Designing a nanobody against a Sphingopyxis thioesterase

The target is a PaaI family thioesterase from an unclassified Sphingopyxis: MLGLQMVQRGDGRCRMAIEIDPVRHFNPHGVAHGGVAYSLADTAMGGALTSRLNPAFWCATLEIKFNYHVGVRAGLLTCEAEVLHQGKRIANMEARLFQHDRLVASANGNFAIFPAPTAGETENA

The starting nanobody is: EVQLLESGGGLVQPGGSLRLSCAASGRTLFINAMGWFRQAPGKGREFVATILVIEGVTYYGDSVKGRFTISRDNSKNTAYLQMNSLRAEDTAVYYCAARDFYPGSAKDPNAYDYWGQGTQVTVSS

Folding the sequences together gives this model.
């Protein structure tokens, strides 16, 4: 586990956080692993979308464009994600990532929305 | 949309006290800071005080430190500014401000998303 923490979620918004630890989160070259920030944003966007979904529906990531603005340092990294548009089958979210109140990365993502799998029987009971 | 409604301004003699209130209504779930700024005629907007909603941490402008106290009633989404030992230089329009969702500097007016209409405080003999 990367140590992602759900901080707050509702009304098409999600805040997540992770404490970046150089021993735990840096790659073998001594640089914070870019996948950590990406994973935080992916999870936060999913959290934002599911805060508005009927429980009968699930979502999955289709694509995320991620922009690394500055290097991620040790310390608290937060991600604030928000649903920008929710269609029937596809939703679009924005995510912004901060350290020490400075924007370090941003992302835009598209997620599929689909009915939750049935158990092979009717779900109407 | 968040609406901020200030009250409690008025005329007071030097050395007196006033208590300002700011009630937040609307989409307030993610409001993470509430604060006060002031503007005297012909001057720029000056930071007065802010309280962080979740953390409870307070910040004060240098000119009011020790004389003003900011507090919040979470159950009412209302921030209060107790102004003691008022001086003529405290005369200004006082604006309540709220920061929504994203992190930002407590003292930077550009970090605040919603603003009240302002309430006049006049300190005069």
């Amino acid at each position: 586990m990367l140590g992602l923490q759900m901080v707050q979620r509702g009304d098409g918004r999600c805040r997540m956080a992770i404490e970046i630890d150089p021993v735990r989160h840096f790659n073998p070259h001594g640089v914070a692993h870019g996948g950590v920030a990406y994973s935080l944003a992916d999870t936060a966007m999913g959290g934002a979308l599911t805060s508005r979904l009927n429980p009968a529906f699930w979502c999955a990531t289709l694509e995320i464009k991620f922009n690394y603005h500055v290097g991620v340092r040790a310390g608290l990294l937060t991600c604030e994600a928000e649903v920008l548009h929710q269609g029937k089958r596809i939703a679009n979210m924005e995510a912004r990532l901060f350290q020490h109140d400075r924007l370090v990365a941003s992302a835009n993502g598209n997620f599929a929305i689909f009915p939750a799998p049935t158990a092979g029987e009717t779900e109407n009971a | 949309e968040v609406q901020l409604l200030e009250s409690g301004g008025g005329l007071v003699q030097p050395g007196g006290s006033l208590r300002l209130s700011c009630a937040a209504s609307g989409r307030t779930l993610f409001i993470n800071a509430m604060g006060w700024f002031r503007q005297a005629p012909g001057k720029g907007r000056e930071f007065v005080a802010t309280i962080l909603v979740i953390e409870g941490v307070t910040y004060y402008g240098d000119s009011v430190k020790g004389r003003f106290t900011i507090s919040r009633d979470n159950s009412k989404n209302t921030a209060y500014l107790q102004m003691n030992s008022l001086r003529a230089e405290d005369t200004a329009v006082y604006y309540c401000a709220a920061r929504d969702f994203y992190p930002g500097s407590a003292k930077d007016p550009n970090a605040y998303d919603y603003w009240g209409q302002g309430t006049q405080v006049t300190v005069s003999s």

The site spans strands bearing target Q8, R13, R15, E80, R96 and F98, and loops bearing target D11, H100 and D101. Residues not marked as the target's belong to the binder, and numbering is sequential along each chain, not by an antibody scheme. All structures and binding outcomes are computed, with no experiment behind them. Each step is compared with the baseline, the best design so far.

Step 1 is F30R/P103L. F30, in CDR1, lies against target Q8, R9, G10 and R13, and P103, in CDR3, against target E80 and F98. With these mutations, predicted affinity falls sharply. No reliable pose emerges, perhaps because R30 faces target arginines.

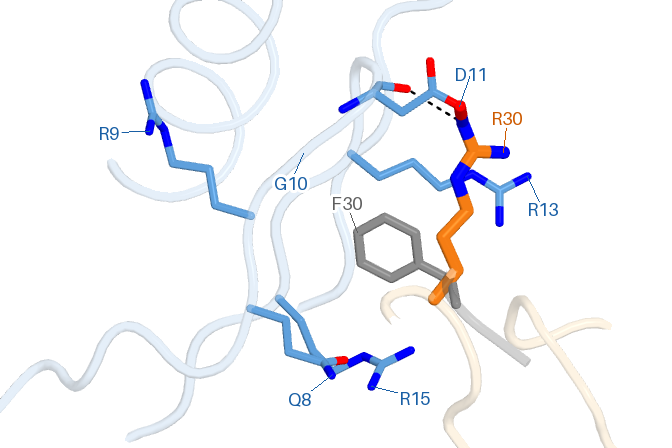
F30R near target Q8, R9 and R13, with the old side chain gray, the new one orange and target residues blue. In every panel, a dashed line is a polar contact in that particular model; the text goes by what most predictions agree on, which may be fewer bonds.

Step 2 is R27L/D100Q/F101M. R27 and D100 form salt bridges with target D11 and R13 respectively, while F101 contacts target R13, C14, R15, E80 and A81. Against the baseline, the variant is predicted to bind far more weakly. Its placement is uncertain, and removing both charge pairs may contribute.

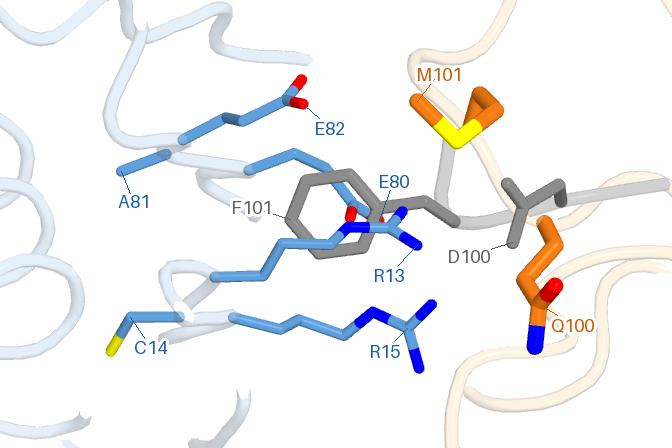
F101M and D100Q near target R13, R15 and E80.

Step 3, D100Q/F101W/Y102T, changes the same two CDR3 residues plus Y102, which rests on target E80, R96 and F98 and hydrogen-bonds to target E82. Here the mutations greatly lower predicted binding. Without a dependable pose, the lost charge cannot be separated from the altered rings.

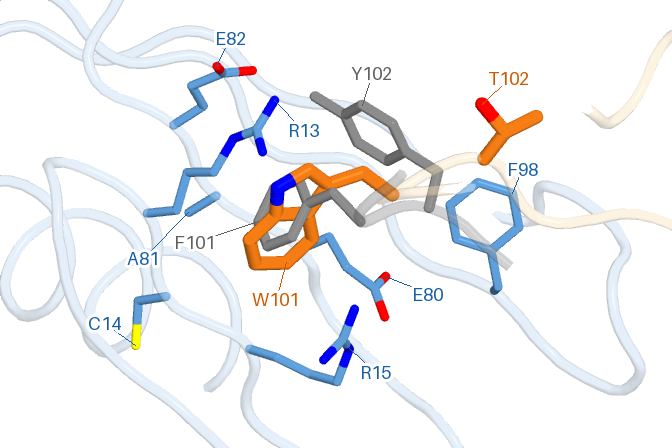
F101W and Y102T, overlaid on the baseline pose, near target R13, E80 and F98.

Step 4, F30S/Y102W/G104R, replaces two packed rings and a glycine that grazes target D101. The variant is expected to be much less able to bind. No clear arrangement emerges, though serine plausibly covers too little of the target strand.

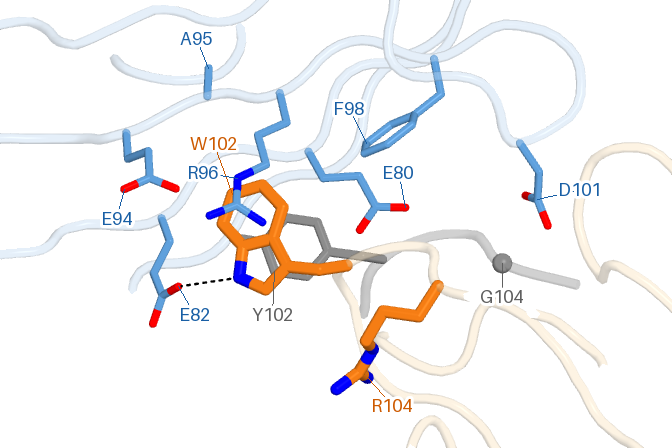
Y102W and G104R near target R96, F98 and D101.

Step 5, D100L/Y102F, alters the acid paired with target R13 and the tyrosine bonded to target E82. The computed call is greatly weakened binding. The pose is unresolved, but both replacements remove polar groups, which may matter on this charged surface.

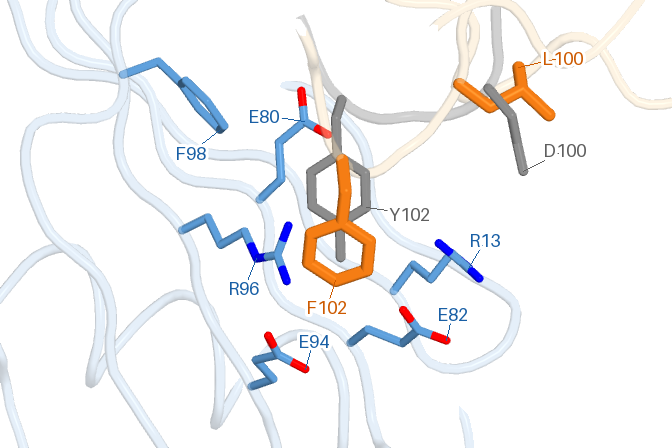
Y102F and D100L near target R13, E82 and F98.

Step 6 is L29F/P103S/N110D. The L29 backbone bonds to target Q8, P103 meets target E80 and F98, and N110 has no lasting contact. Predicted affinity is much diminished. The variant cannot be placed confidently, and the contacts single out no cause.

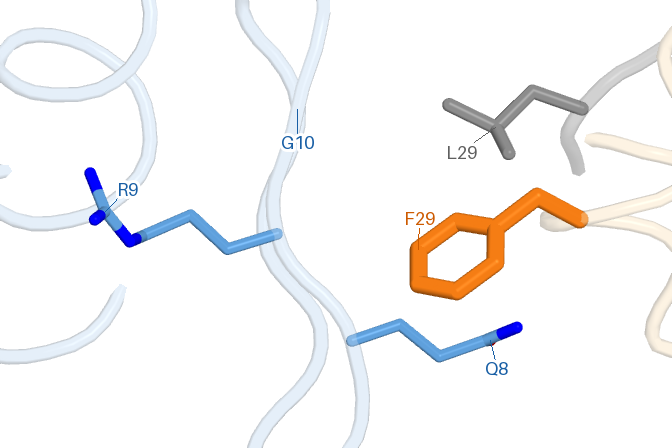
L29F near target Q8, R9 and G10.

Step 7, F30Y/G104F, adds a hydroxyl to the ring over target G10 and a ring beside target D101. With these mutations, modelled affinity drops steeply. Crowding is possible, but there is no trustworthy pose to show it.

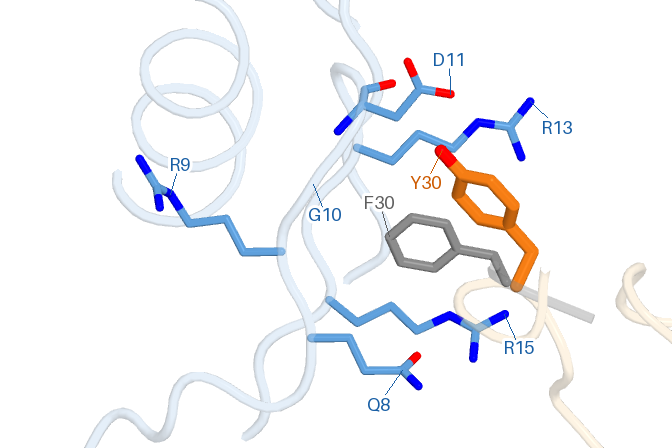
F30Y near target Q8, G10 and R13.

Step 8, F101Y/P103F, enlarges two residues touching target E80. Compared with the baseline, still the starting design, the variant is predicted to bind far more weakly. Its position is unclear, and the extra bulk may fit poorly against the strands.

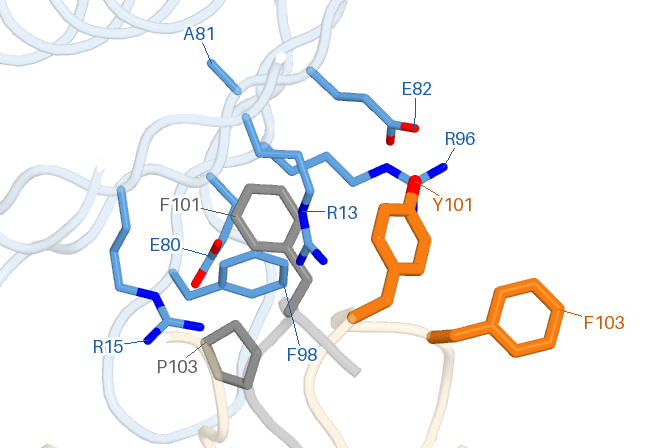
F101Y and P103F near target R13, E80 and F98.

Step 9, Y102H/P103K, changes the neighbours lying on target E80 and F98. Here the mutations raise predicted binding, and both enter the baseline. The pose shifts. H102 makes backbone hydrogen bonds to target E80 and R96, further bonds to target E80 and D101, and rests on target F98, while K103 has no steady partner. N32 now bonds to target E80, and F30 takes over from F101 in making a backbone bond to target R15. Removing proline may free the loop to settle differently, although neither mutation is tested alone.

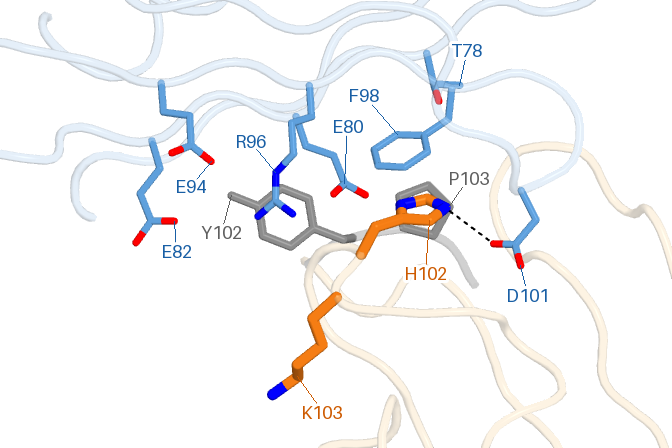
Y102H and P103K near target E80, R96, F98 and D101.

Step 10 is L29I/Y59H/R99Q. L29 touches target Q8. Y59, in CDR2, bonds to the backbone of target H100 and leans on target D101, with which R99 forms a salt bridge. The variant is expected to be far less able to bind. I29 keeps its contacts, but H59 only brushes target D101, Q99 disengages, and N32, L52 and E55 lose contacts too. A loosened hold on the target loop is the likely cause.

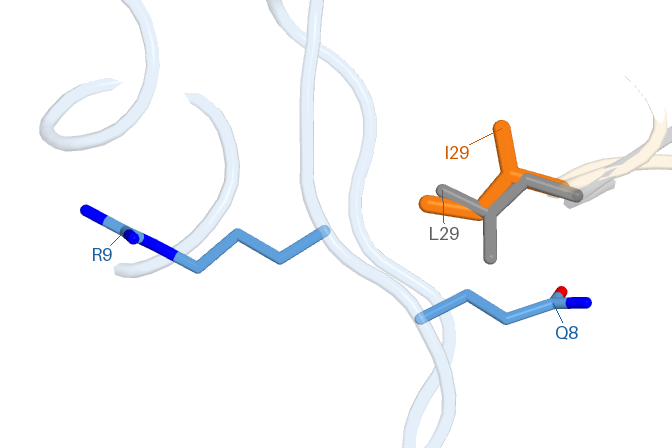
L29I near target Q8 and R9.

Step 11 is F30P/I31D/A106I. F30 covers the strands around target G10 and bonds to target R15, which I31 skims, and the A106 backbone bonds to target D101. The computed call is severely weakened binding. No convincing pose results. Proline lacks both an aromatic ring and a backbone NH, which may unsettle CDR1.

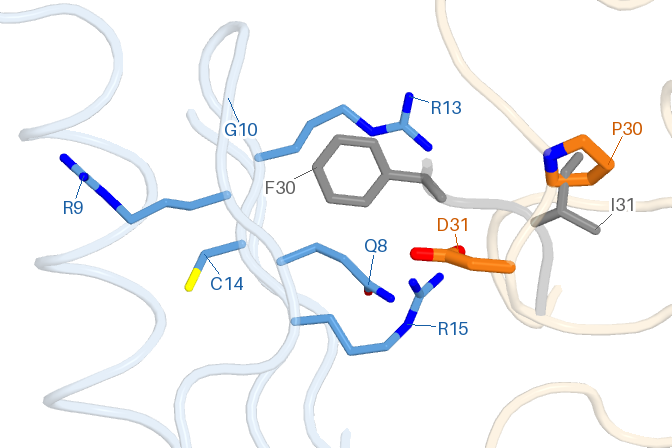
F30P and I31D, overlaid on the baseline pose, near target Q8, R13 and R15.

Step 12 is L29Y/V57L/H102Y. L29 touches target Q8, V57 touches target H100, and H102 contacts target E80, R96, F98 and D101. Predicted affinity is improved, and all three mutations join the baseline. Y29 and L57 keep the same partners. Y102 retains the backbone bonds to target E80 and R96, lies against target F98, D101 and L103, and bonds to the backbone of the latter two. Its longer reach may explain the gain despite some lost packing at L52 and F101, but its contribution is not isolated.

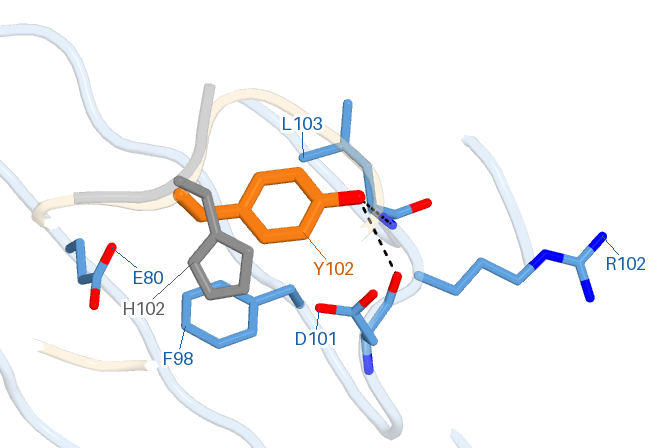
H102Y near target F98, D101 and L103.

Step 13, L52R/Y102E/A106H, changes three residues that touch target D101. With these mutations, predicted affinity plunges. The pose is undetermined, though E102 could be repelled by target E80 and D101.

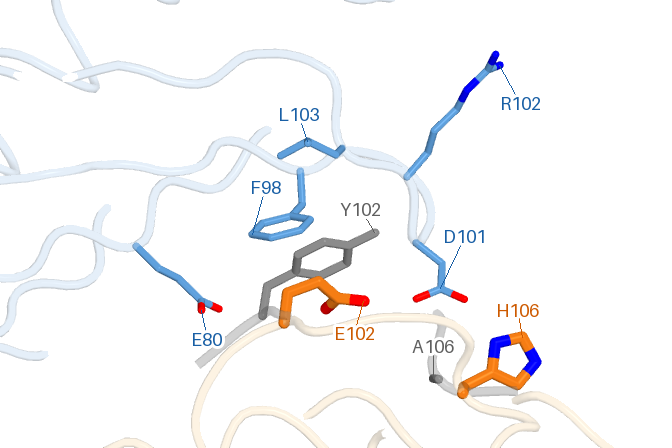
Y102E and A106H near target E80, F98 and D101.

Step 14, F30L/Y102S, replaces the rings over target G10 and F98. Against the baseline, the variant is modelled as binding much more weakly. The backbone bonds to target R15, E80 and R96 survive, but L30 loses the strand packing and S102 no longer reaches target D101 or L103. New bonds from S102 to target E80 and from Y29 to target D11 apparently cannot compensate.

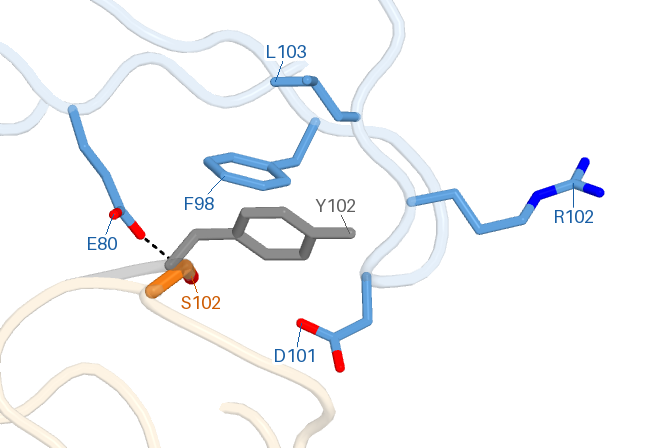
Y102S near target E80, F98 and L103.

Step 15 is R27K/N32D. R27 pairs with target D11, and N32 bonds to target E80. Here the mutations strongly lower predicted binding. K27 loses the salt bridge despite keeping its charge, D32 sits near the like charge of target E80, and Y102 releases target R96 and L103. Repulsion and the lost pairing may both contribute.

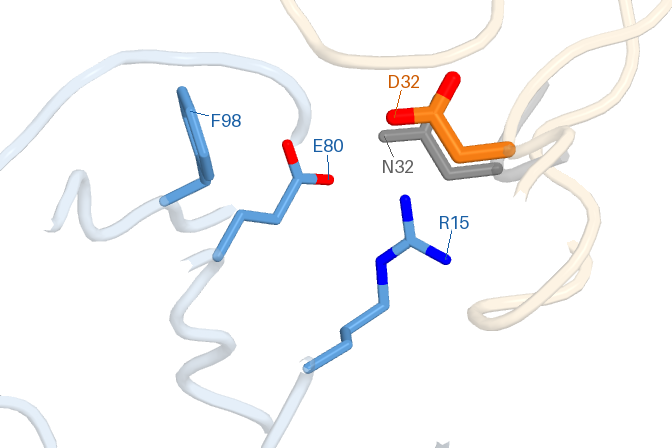
N32D near target R15, E80 and F98.

Step 16 is L52F/L57F/F101L. The leucines rest on target D101 and H100 respectively, and F101 on target R13, E80 and A81. The variant is expected to be much less able to bind. It has no well-defined pose. The rings may crowd the target loop, or L101 may cover too little surface.

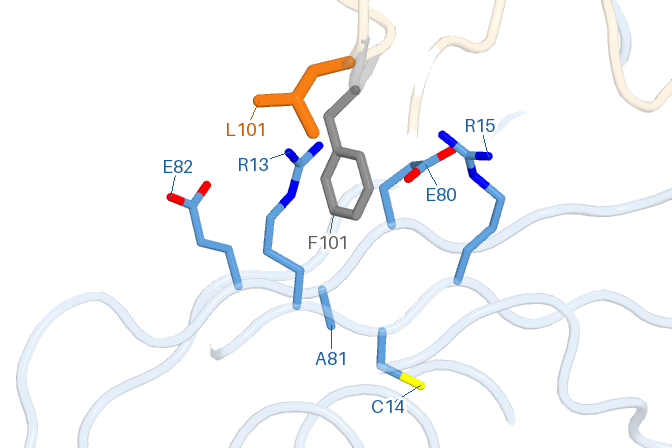
F101L near target R13, E80 and A81.

The best design comes from step 12 and differs from the start by L29Y/V57L/P103K. It is predicted to bind far better than the start, with moderate confidence in its interface: EVQLLESGGGLVQPGGSLRLSCAASGRTYFINAMGWFRQAPGKGREFVATILVIEGLTYYGDSVKGRFTISRDNSKNTAYLQMNSLRAEDTAVYYCAARDFYKGSAKDPNAYDYWGQGTQVTVSS

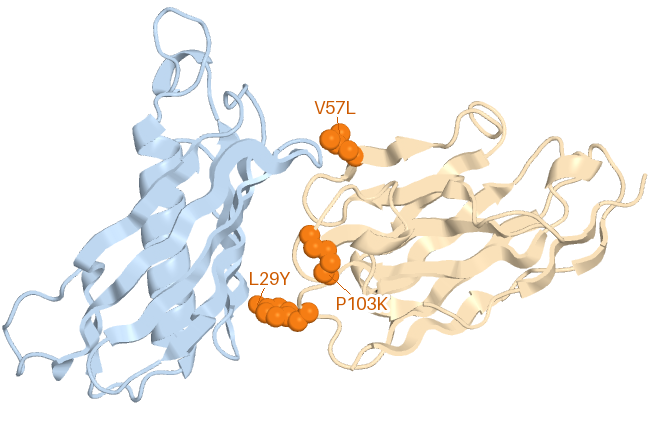
The final complex, with the target pale blue, the binder pale orange and side chains that differ from the start as orange spheres.

Along the target strands, the predictions favor aromatic packing: phenylalanine at binder positions 30 and 101 around target R13, and tyrosine at 102 reaching from target F98 to L103. They favor complementary polar partners too, with R27 at target D11, D100 at target R13, R99 at target D101 and neutral N32 at target E80. The target H100 and D101 loop is held by L52 and L57 packing and by hydrogen bonds from E55, Y59 and the A106 backbone. Y29 lies against target Q8, while K103 accompanies the shifted pose without a steady contact of its own.

Because mutations always come in groups, these preferences are inferences. The predictions argue against removing the salt bridges, placing acids beside target E80 or D101, trading the central rings for small side chains, and adding bulk where CDR2 leucines meet the target loop.